# Minibinder design against a Pseudomonas aeruginosa acyl-CoA dehydrogenase family protein

The target is an acyl-CoA dehydrogenase family protein from Pseudomonas aeruginosa, and the sequence used may cover just one domain.

Target sequence: MDFNLDDSQKKLARQIAETCRERLPERPTAHFSPEQWAVCGEAGLLGLSIPRDYGGQGLGALSTAVAMHAFGHSCADMGLVFAAAAHQFACAMPIVEFASESLRRDLLPKMASGCCR

Starting binder, a helical design of 77 residues: HSSYLDEESFERAFVLYGEASNVLIKFKPSPEESIKIVLMVLESVKGTKYFEIVKSEFLLLAEILGSEELKKAIENA

Predicted complex (target, then binder):
């Protein structure tokens, strides 16, 4: 009733919860894992509000919140969740809003996929 | 105490609040969407010892944002 999420939002939340259960560790790690980051990228968690033209999901506020909530609720590694939140709110969103077009084209597809260099 | 595992994570409650607060501050969604986002978080921590703290933090955020509609929705949760 108060959570009238549409079918795509419910599917997104379920897919993220399944990813956490099946492909991410059941306990925190002491350091950054490129493999776990790639899993997050494959799940779409690293390109939530990045526009589709740059390889993101182009999600609005509610769908982004649903995805991040599902990840924070389901993942055992709060350090990984925190890194994904910083990626989303402190890196991706400022680049989308304020960076030059050439910088957006260079960075946003890599950020959305979680491709590490 | 089987539901207890979700209750014991102060870090998880803090992270869930932080995610929602970032969306509200940075996307500035409509009051309707803001209410859905906040209530989603409150429902996930309902019945835990962190519920009242998270509710109180969202009430403070609603005051900062100047949203009476959001404030009333939180008060009724």
């Amino acid at each position: 009733m108060d959570f009238n999420l549409d079918d795509s939002q419910k599917k997104l939340a379920r897919q993220i919860a399944e990813t956490c259960r099946e492909r991410l560790p059941e306990r925190p790690t002491a350091h950054f894992s490129p493999e776990q980051w790639a899993v997050c990228g494959e799940a779409g968690l690293l390109g939530l509000s990045i526009p589709r033209d740059y390889g993101g999901q182009g999600l609005g506020a509610l769908s982004t919140a649903v995805a991040m909530h599902a990840f924070g609720h389901s993942c055992a590694d709060m350090g990984l969740v925190f890194a994904a939140a910083a990626h989303q709110f402190a890196c991706a969103m400022p680049i989308v809003e304020f960076a030059s077009e050439s910088l957006r084209r260079d960075l946003l597809p890599k950020m959305a996929s979680g491709c590490c260099r | 105490h089987s539901s207890y595992l979700d209750e014991e994570s102060f870090e998880r409650a803090f992270v869930l609040y932080g995610e929602a607060s970032n969306v509200l501050i940075k996307f500035k969604p409509s009051p309707e969407e803001s209410i859905k986002i906040v209530l989603m978080v409150l429902e996930s921590v309902k019945g835990t010892k962190y519920f009242e703290i998270v509710k109180s933090e969202f009430l403070l955020l609603a005051e900062i944002l100047g949203s009476e509609e959001l404030k009333k929705a939180i008060e009724n949760a």

The site centres on the target's helical stretch from Ala61 to Ser74. It also takes in Met78, Val81, Phe89 and Met93, along with loop residues such as Phe3, Ser49, Gly60 and Cys75. The binder faces it with its first two helices.

Every structure and outcome here is a prediction model's view of the interface, not a lab result. A script picks the swaps, all of which are in the binder. Each mutant is built on and compared with the current lead, initially the starting binder.

## 1. Glu11Lys, Arg12Met, Glu43Asp

The predicted interface is likely worse than that of the current lead, and the mutant has no reliable pose. In the lead, binder Arg12 hydrogen-bonds to the backbone of target Gly72, His73 and Cys75, and lies against His73 and Met78. Methionine cannot donate those bonds, a plausible cause of the setback. However, the mutant also reverses the charge of Glu11, beside target Met78, and shortens Glu43, beside target Phe3.

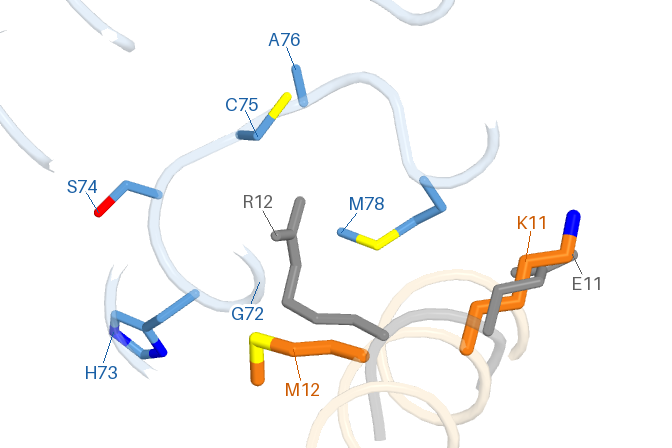
Arg12Met and Glu11Lys near target Gly72, His73, Cys75 and Met78, with old side chains gray, new ones orange and target residues blue. Only one of the repeated predictions is pictured each time, with dashes for its possible hydrogen bonds; the text counts only contacts that most of the models share.

## 2. His1Pro, Phe27Met, Glu43Asp

The predicted effect on binding is favorable, and all three swaps are carried forward. Binder Met27 keeps the phenylalanine's contacts with target Ala61, Thr64 and Met93 but gives up Ser49 and Gly60. A flexible hydrophobic chain may settle here more easily than a rigid ring. Asp43 still meets target Phe3, and position 1 has no lasting contact either way. Elsewhere, binder Lys36 gains a hydrogen bond to the backbone of target Asn4, while binder Met40 loses Ala65. No single swap can take the credit.

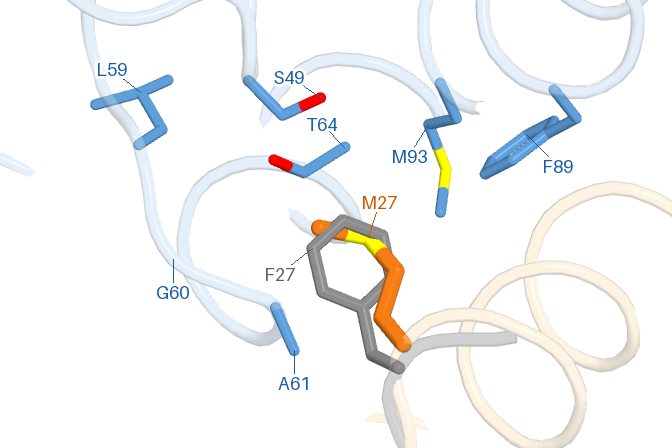
Phe27Met among target Ser49, Gly60, Ala61, Thr64 and Met93.

## 3. Glu19Thr, Val23Ile, Ser44Asp

As a result of these swaps, predicted affinity decreases. Binder Thr19 stays on target Met68, and Ile23 adds target Thr64 to the valine's contacts with Ala61, Ala65 and Phe89. Where Ser44 only grazes target His69 and His73, Asp44 rests on both and hydrogen-bonds to His73. Meanwhile, binder Arg12 loses its bond to target Cys75, and binder Lys26 leaves Phe89. Those losses may outweigh the local gains.

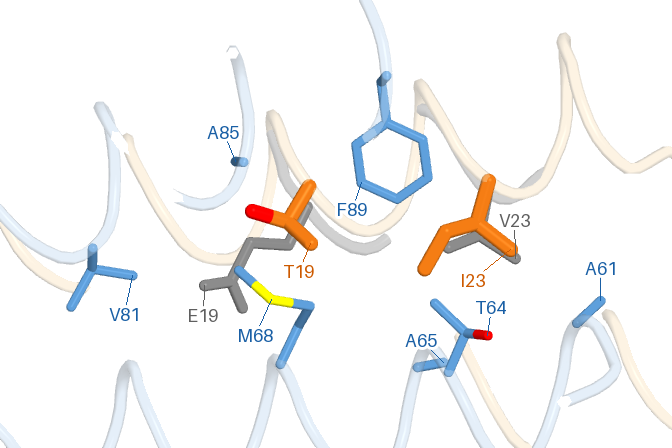
Val23Ile and Glu19Thr near target Ala61, Thr64, Ala65, Met68 and Phe89.

## 4. Glu19Gly, Met40Val, Ser44Asn

Compared with the current lead, this mutant shows a large predicted loss of affinity and cannot be placed with confidence. Binder Met40 spans target Phe3, Val66 and His69, a reach that valine probably lacks. Glycine at 19 removes the side chain covering target Met68 and tends to loosen a helix. The part played by Asn44, near the target's two histidines, is unclear.

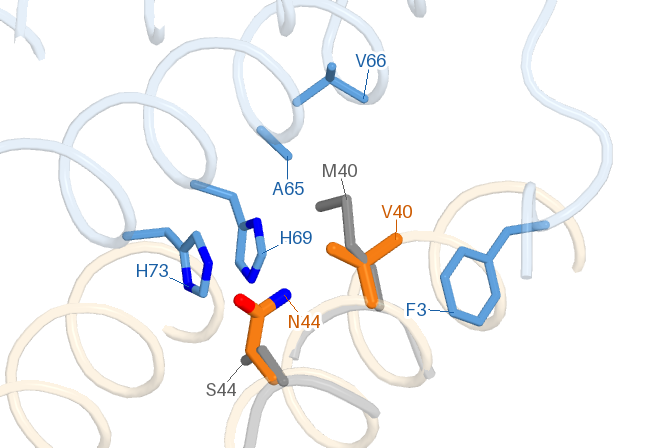
Met40Val and Ser44Asn laid onto the lead's pose, near target Phe3, Val66, His69 and His73.

## 5. Tyr4Leu, Met27Gln, Lys36Tyr

The predicted interface is likely far worse than the lead's, with no dependable binding mode. Glutamine puts a polar amide where binder Met27 touches target Ala61, Thor64 and Met93. Tyrosine replaces Lys36, which lies along target Phe3 and Leu62 and bonds to the Asn4 backbone. Either could be costly, whereas binder Tyr4 has no persistent contact to lose.

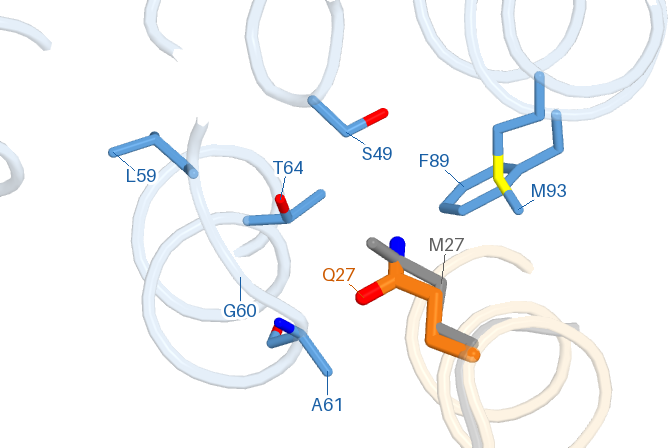
Met27Gln laid onto the lead's pose, near target Ala61, Thr64 and Met93.

## 6. Leu16Ile, Lys26Val, Leu39Asn

The modelled effect on binding is favorable, so this mutant becomes the current lead. Binder Ile16 keeps target Gly72 and trades His69 for His73. Val26 touches both target Phe89 and Met93, where the lysine touches only Phe89, and a small nonpolar side chain plausibly suits that greasy pair.

Binder Met27 also shifts, leaving target Met93 for Ser49, Gly60 and Phe89. Asn39 gives up the leucine's contact with target Phe3, as do binder Met40 and Asp43. Packing around positions 26 and 27 may therefore matter more than covering Phe3, though the swaps are not tested separately.

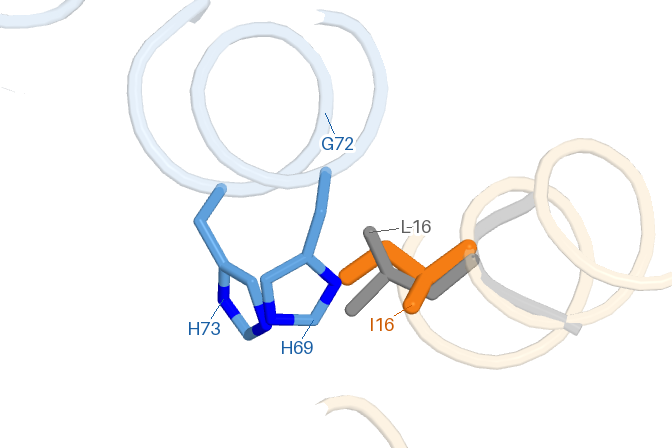
Leu16Ile beside target His69, Gly72 and His73.

## 7. Arg12Asp, Val26Pro, Ile37Arg

With these swaps, predicted affinity falls sharply and no convincing pose emerges. Each has a likely cost. Aspartate cannot replace binder Arg12 as a donor to the target backbone at Gly72, His73 and Cys75. Proline can distort the first helix where it meets target Phe89 and Met93. Arginine brings a charge to the nonpolar contact that Ile37 makes with target Leu62 and Ala65.

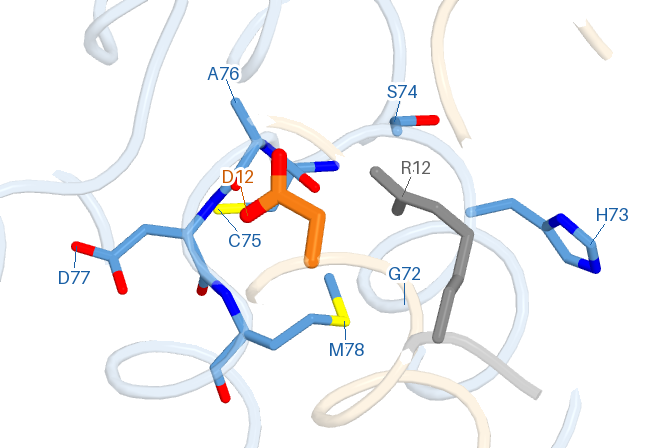
Arg12Asp laid onto the lead's pose, near target Gly72, His73, Cys75 and Met78.

## 8. Ile16Val, Lys36Arg, Met40Glu

Relative to the current lead, the mutant shows a steep loss of computed affinity, and its placement is uncertain. Binder Met40 covers target Ala65, Val66 and His69, so glutamate would press a charge onto a mostly nonpolar surface. That is the most obvious suspect. The milder swaps trim Ile16, beside target Gly72 and His73, and enlarge Lys36, beside target Asn4 and Leu62.

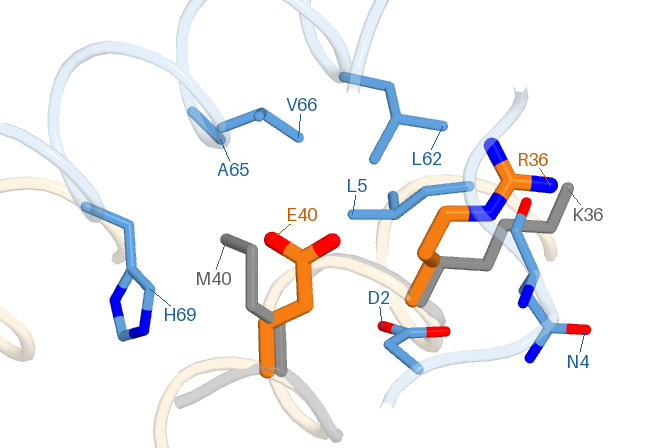
Met40Glu and Lys36Arg laid onto the lead's pose, near target Asn4, Leu62, Ala65, Val66 and His69.

## 9. Met27Arg, Pro29Val, Ile37Trp

The modelled interface is likely much poorer than the lead's, and the binder finds no clear position. Arginine would have to fit its charged tip where Met27 nestles among target Ser49, Gly60, Ala61, Thor64 and Phe89. Valine removes the rigidity of Pro29, a binder loop residue resting on target Ala61. Tryptophan may simply be too large for Ile37's place on target Leu62 and Ala65.

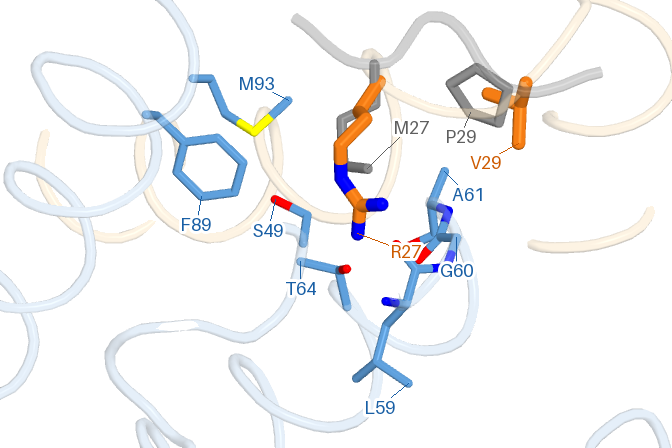
Met27Arg and Pro29Val laid onto the lead's pose, near target Ser49, Gly60, Ala61 and Phe89.

## 10. Ile16Leu, Glu19Thr, Val23Ile

The predicted effect on binding is about neutral, and the lead stays. Binder Leu16 adds target His69, Thr19 keeps Met68, and Ile23 again picks up Thr64. In exchange, binder Val26 and Met27 leave target Phe89, and Arg12 stops packing on His73.

Two of these swaps also appear in mutant 3. Their tolerance here casts suspicion on Ser44Asp there, although the backgrounds differ.

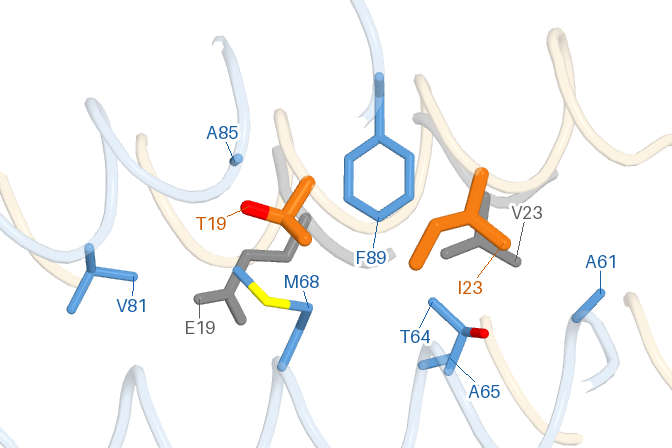
Val23Ile and Glu19Thr near target Ala61, Thr64, Ala65, Met68 and Phe89.

## 11. Glu19Asp, Pro29Leu, Glu33Phe

Following these swaps, expected affinity drops heavily, leaving no trustworthy pose. Aspartate holds its charge closer to the backbone than binder Glu19 and offers less carbon to target Met68. The mutant also loses Pro29 on target Ala61 and puts a bulky ring in place of Glu33 on target Leu62. The lead's contacts do not single out a cause.

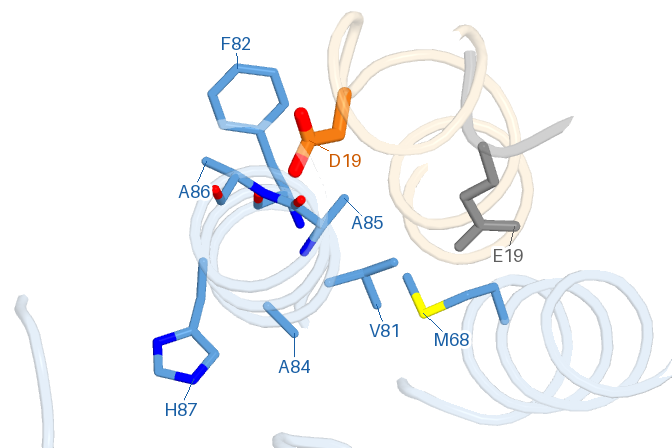
Glu19Asp laid onto the lead's pose, near target Met68, Val81 and Ala85.

## 12. Glu19Val, Ile37Leu, Met40Leu

Against the current lead, this binder shows a major loss of predicted affinity, and its pose is unreliable. All three new side chains are hydrophobic, so greasiness alone is not enough. Leucine branches differently from binder Ile37 and is less extended than Met40, which may spoil the fit over target Leu62, Ala65, Val66 and His69. Valine at 19, facing target Met68, could also contribute.

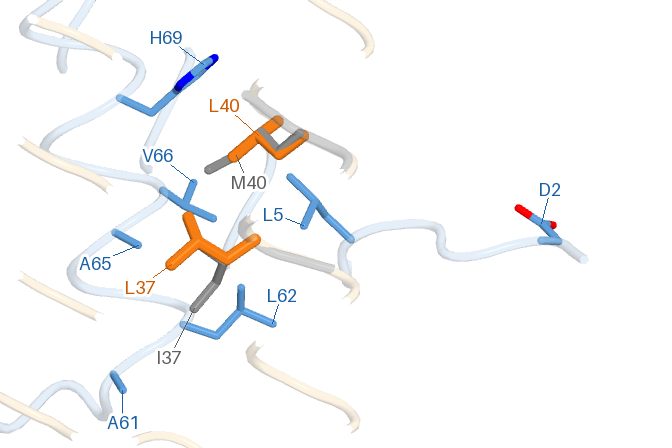
Met40Leu and Ile37Leu near target Leu62, Ala65, Val66 and His69.

## 13. Met27Thr, Glu33Gln, Met40Gln

The computed interface is likely far weaker than the lead's, with no settled arrangement. Both interface methionines become polar. Threonine probably cannot span target Ser49, Ala61 and Phe89 from position 27, and glutamine suits target Ala65 and Val66 less well than Met40 does. Glu33Gln, beside target Leu62, is chemically the smallest change.

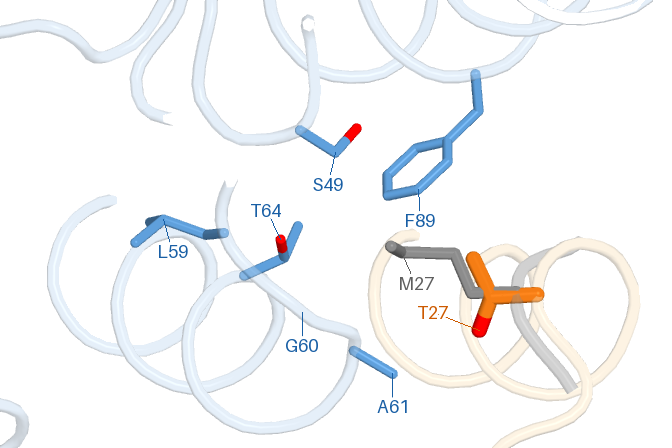
Met27Thr laid onto the lead's pose, near target Ser49, Gly60, Ala61, Thr64 and Phe89.

## 14. Val23Glu, Glu33Asp, Lys36Arg

The predicted effect on binding is strongly detrimental, and no pose is well supported. Binder Val23 sits among target Ala61, Ala65 and Phe89, where a carboxylate would probably shed water without finding a partner. The other swaps keep their charges beside target Leu62, but Lys36Arg also appears in mutant 8 and cannot be assumed harmless.

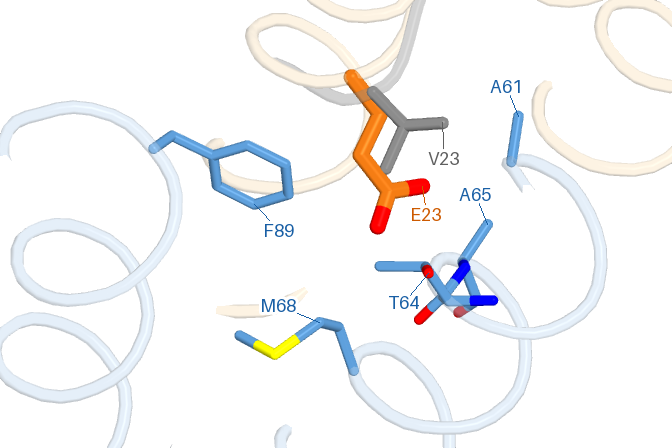
Val23Glu laid onto the lead's pose, near target Ala61, Ala65 and Phe89.

## 15. Val15Pro, Glu19Asn, Ile37Leu

Through these swaps, modelled affinity decreases greatly and the docking becomes uncertain. Proline likely disrupts the first helix where binder Val15 meets target Met78 and Val81. Asparagine shortens the side chain facing target Met68. Ile37Leu recurs from mutant 12, again with other swaps, so its own cost remains unknown.

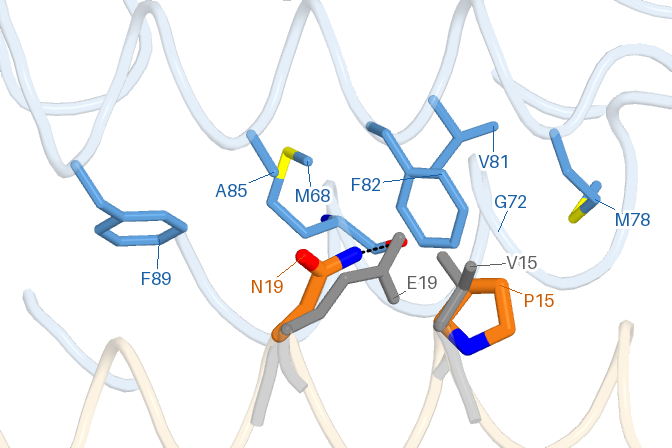
Glu19Asn and Val15Pro laid onto the lead's pose, near target Met68, Met78 and Val81.

## 16. Tyr4Ser, Glu11Trp, Ile37Phe

Next to the current lead, the mutant shows a large loss of expected affinity and lacks a credible pose. Aromatic rings replace binder Glu11, on target Met78, and Ile37, on target Leu62 and Ala65. Either may crowd the interface. Binder Tyr4 only brushes target His73, so little direct contact is at stake there.

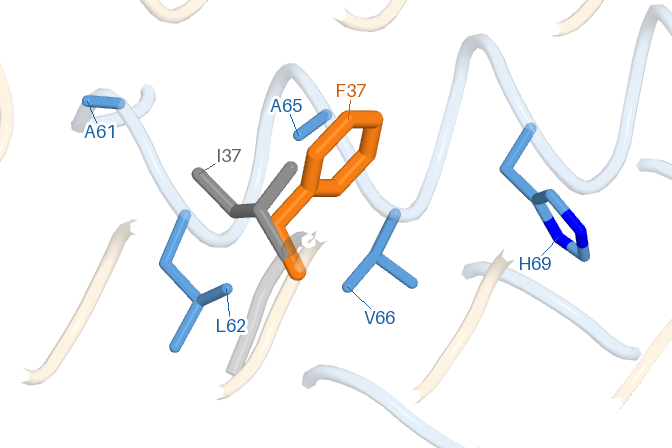
Ile37Phe laid onto the lead's pose, near target Leu62, Ala65 and Val66.

## 17. Glu63Lys

The predicted interface is likely better than that of the current lead, and the swap is kept. Position 63 is on the binder's third helix, and neither side chain makes lasting contact with the target. The only new contact is between binder Met40 and target Phe3. The gain belongs to this swap, but the contacts do not explain it well. An indirect effect of the charge reversal is possible.

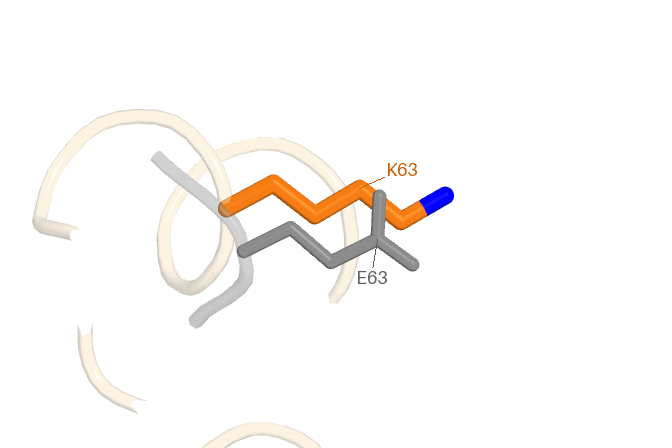
Glu63Lys, with no target residue close enough to be drawn.

## The best design

Mutant 17 is the best overall, with a confidently predicted interface that ranks far above the starting binder's. It carries His1Pro, Leu16Ile, Lys26Val, Phe27Met, Leu39Asn, Glu43Asp and Glu63Lys.

Final sequence: PSSYLDEESFERAFVIYGEASNVLIVMKPSPEESIKIVNMVLDSVKGTKYFEIVKSEFLLLAKILGSEELKKAIENA

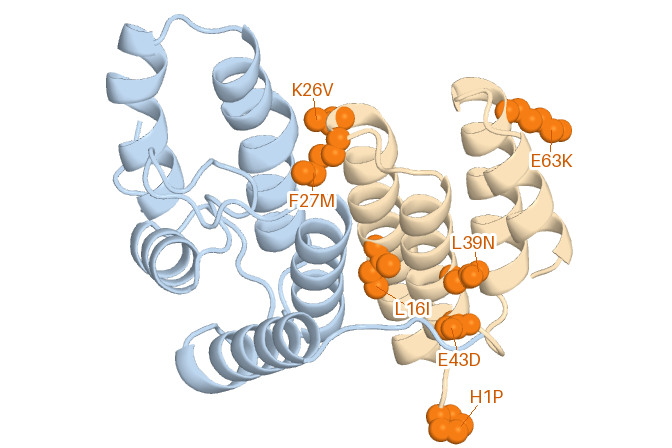
The whole final complex, with the target pale blue, the binder pale orange and side chains that differ from the start as orange spheres.

## What this target wants from a binder

The predictions favor a mostly hydrophobic face with a polar anchor at one end. That anchor is binder Arg12, donating hydrogen bonds to the target backbone at Gly72, His73 and Cys75. Nearby, binder Glu11 and Val15 cover target Met78, isoleucine or leucine at 16 meets Gly72 and His73, and Glu19 lies on Met68, where threonine also seems tolerated.

Further along the first helix, the predictions favor compact nonpolar side chains at 23 and 26 and a flexible methionine at 27, around target Ala61, Phe89 and Met93. Binder Pro29 follows, against target Ala61. On the second helix, Glu33, Lys36 and Ile37 surround target Leu62, Met40 reaches across Phe3, Ala65, Val66 and His69, and Ser44 hydrogen-bonds to His73.

The predictions disfavor replacing Arg12, Ile37 or Met40, putting charged or polar side chains at 23 or 27, and introducing proline into the first helix. These warnings all come from combined swaps, so each is an inference. Extra contacts do not guarantee a better prediction, and positions away from the interface can still matter.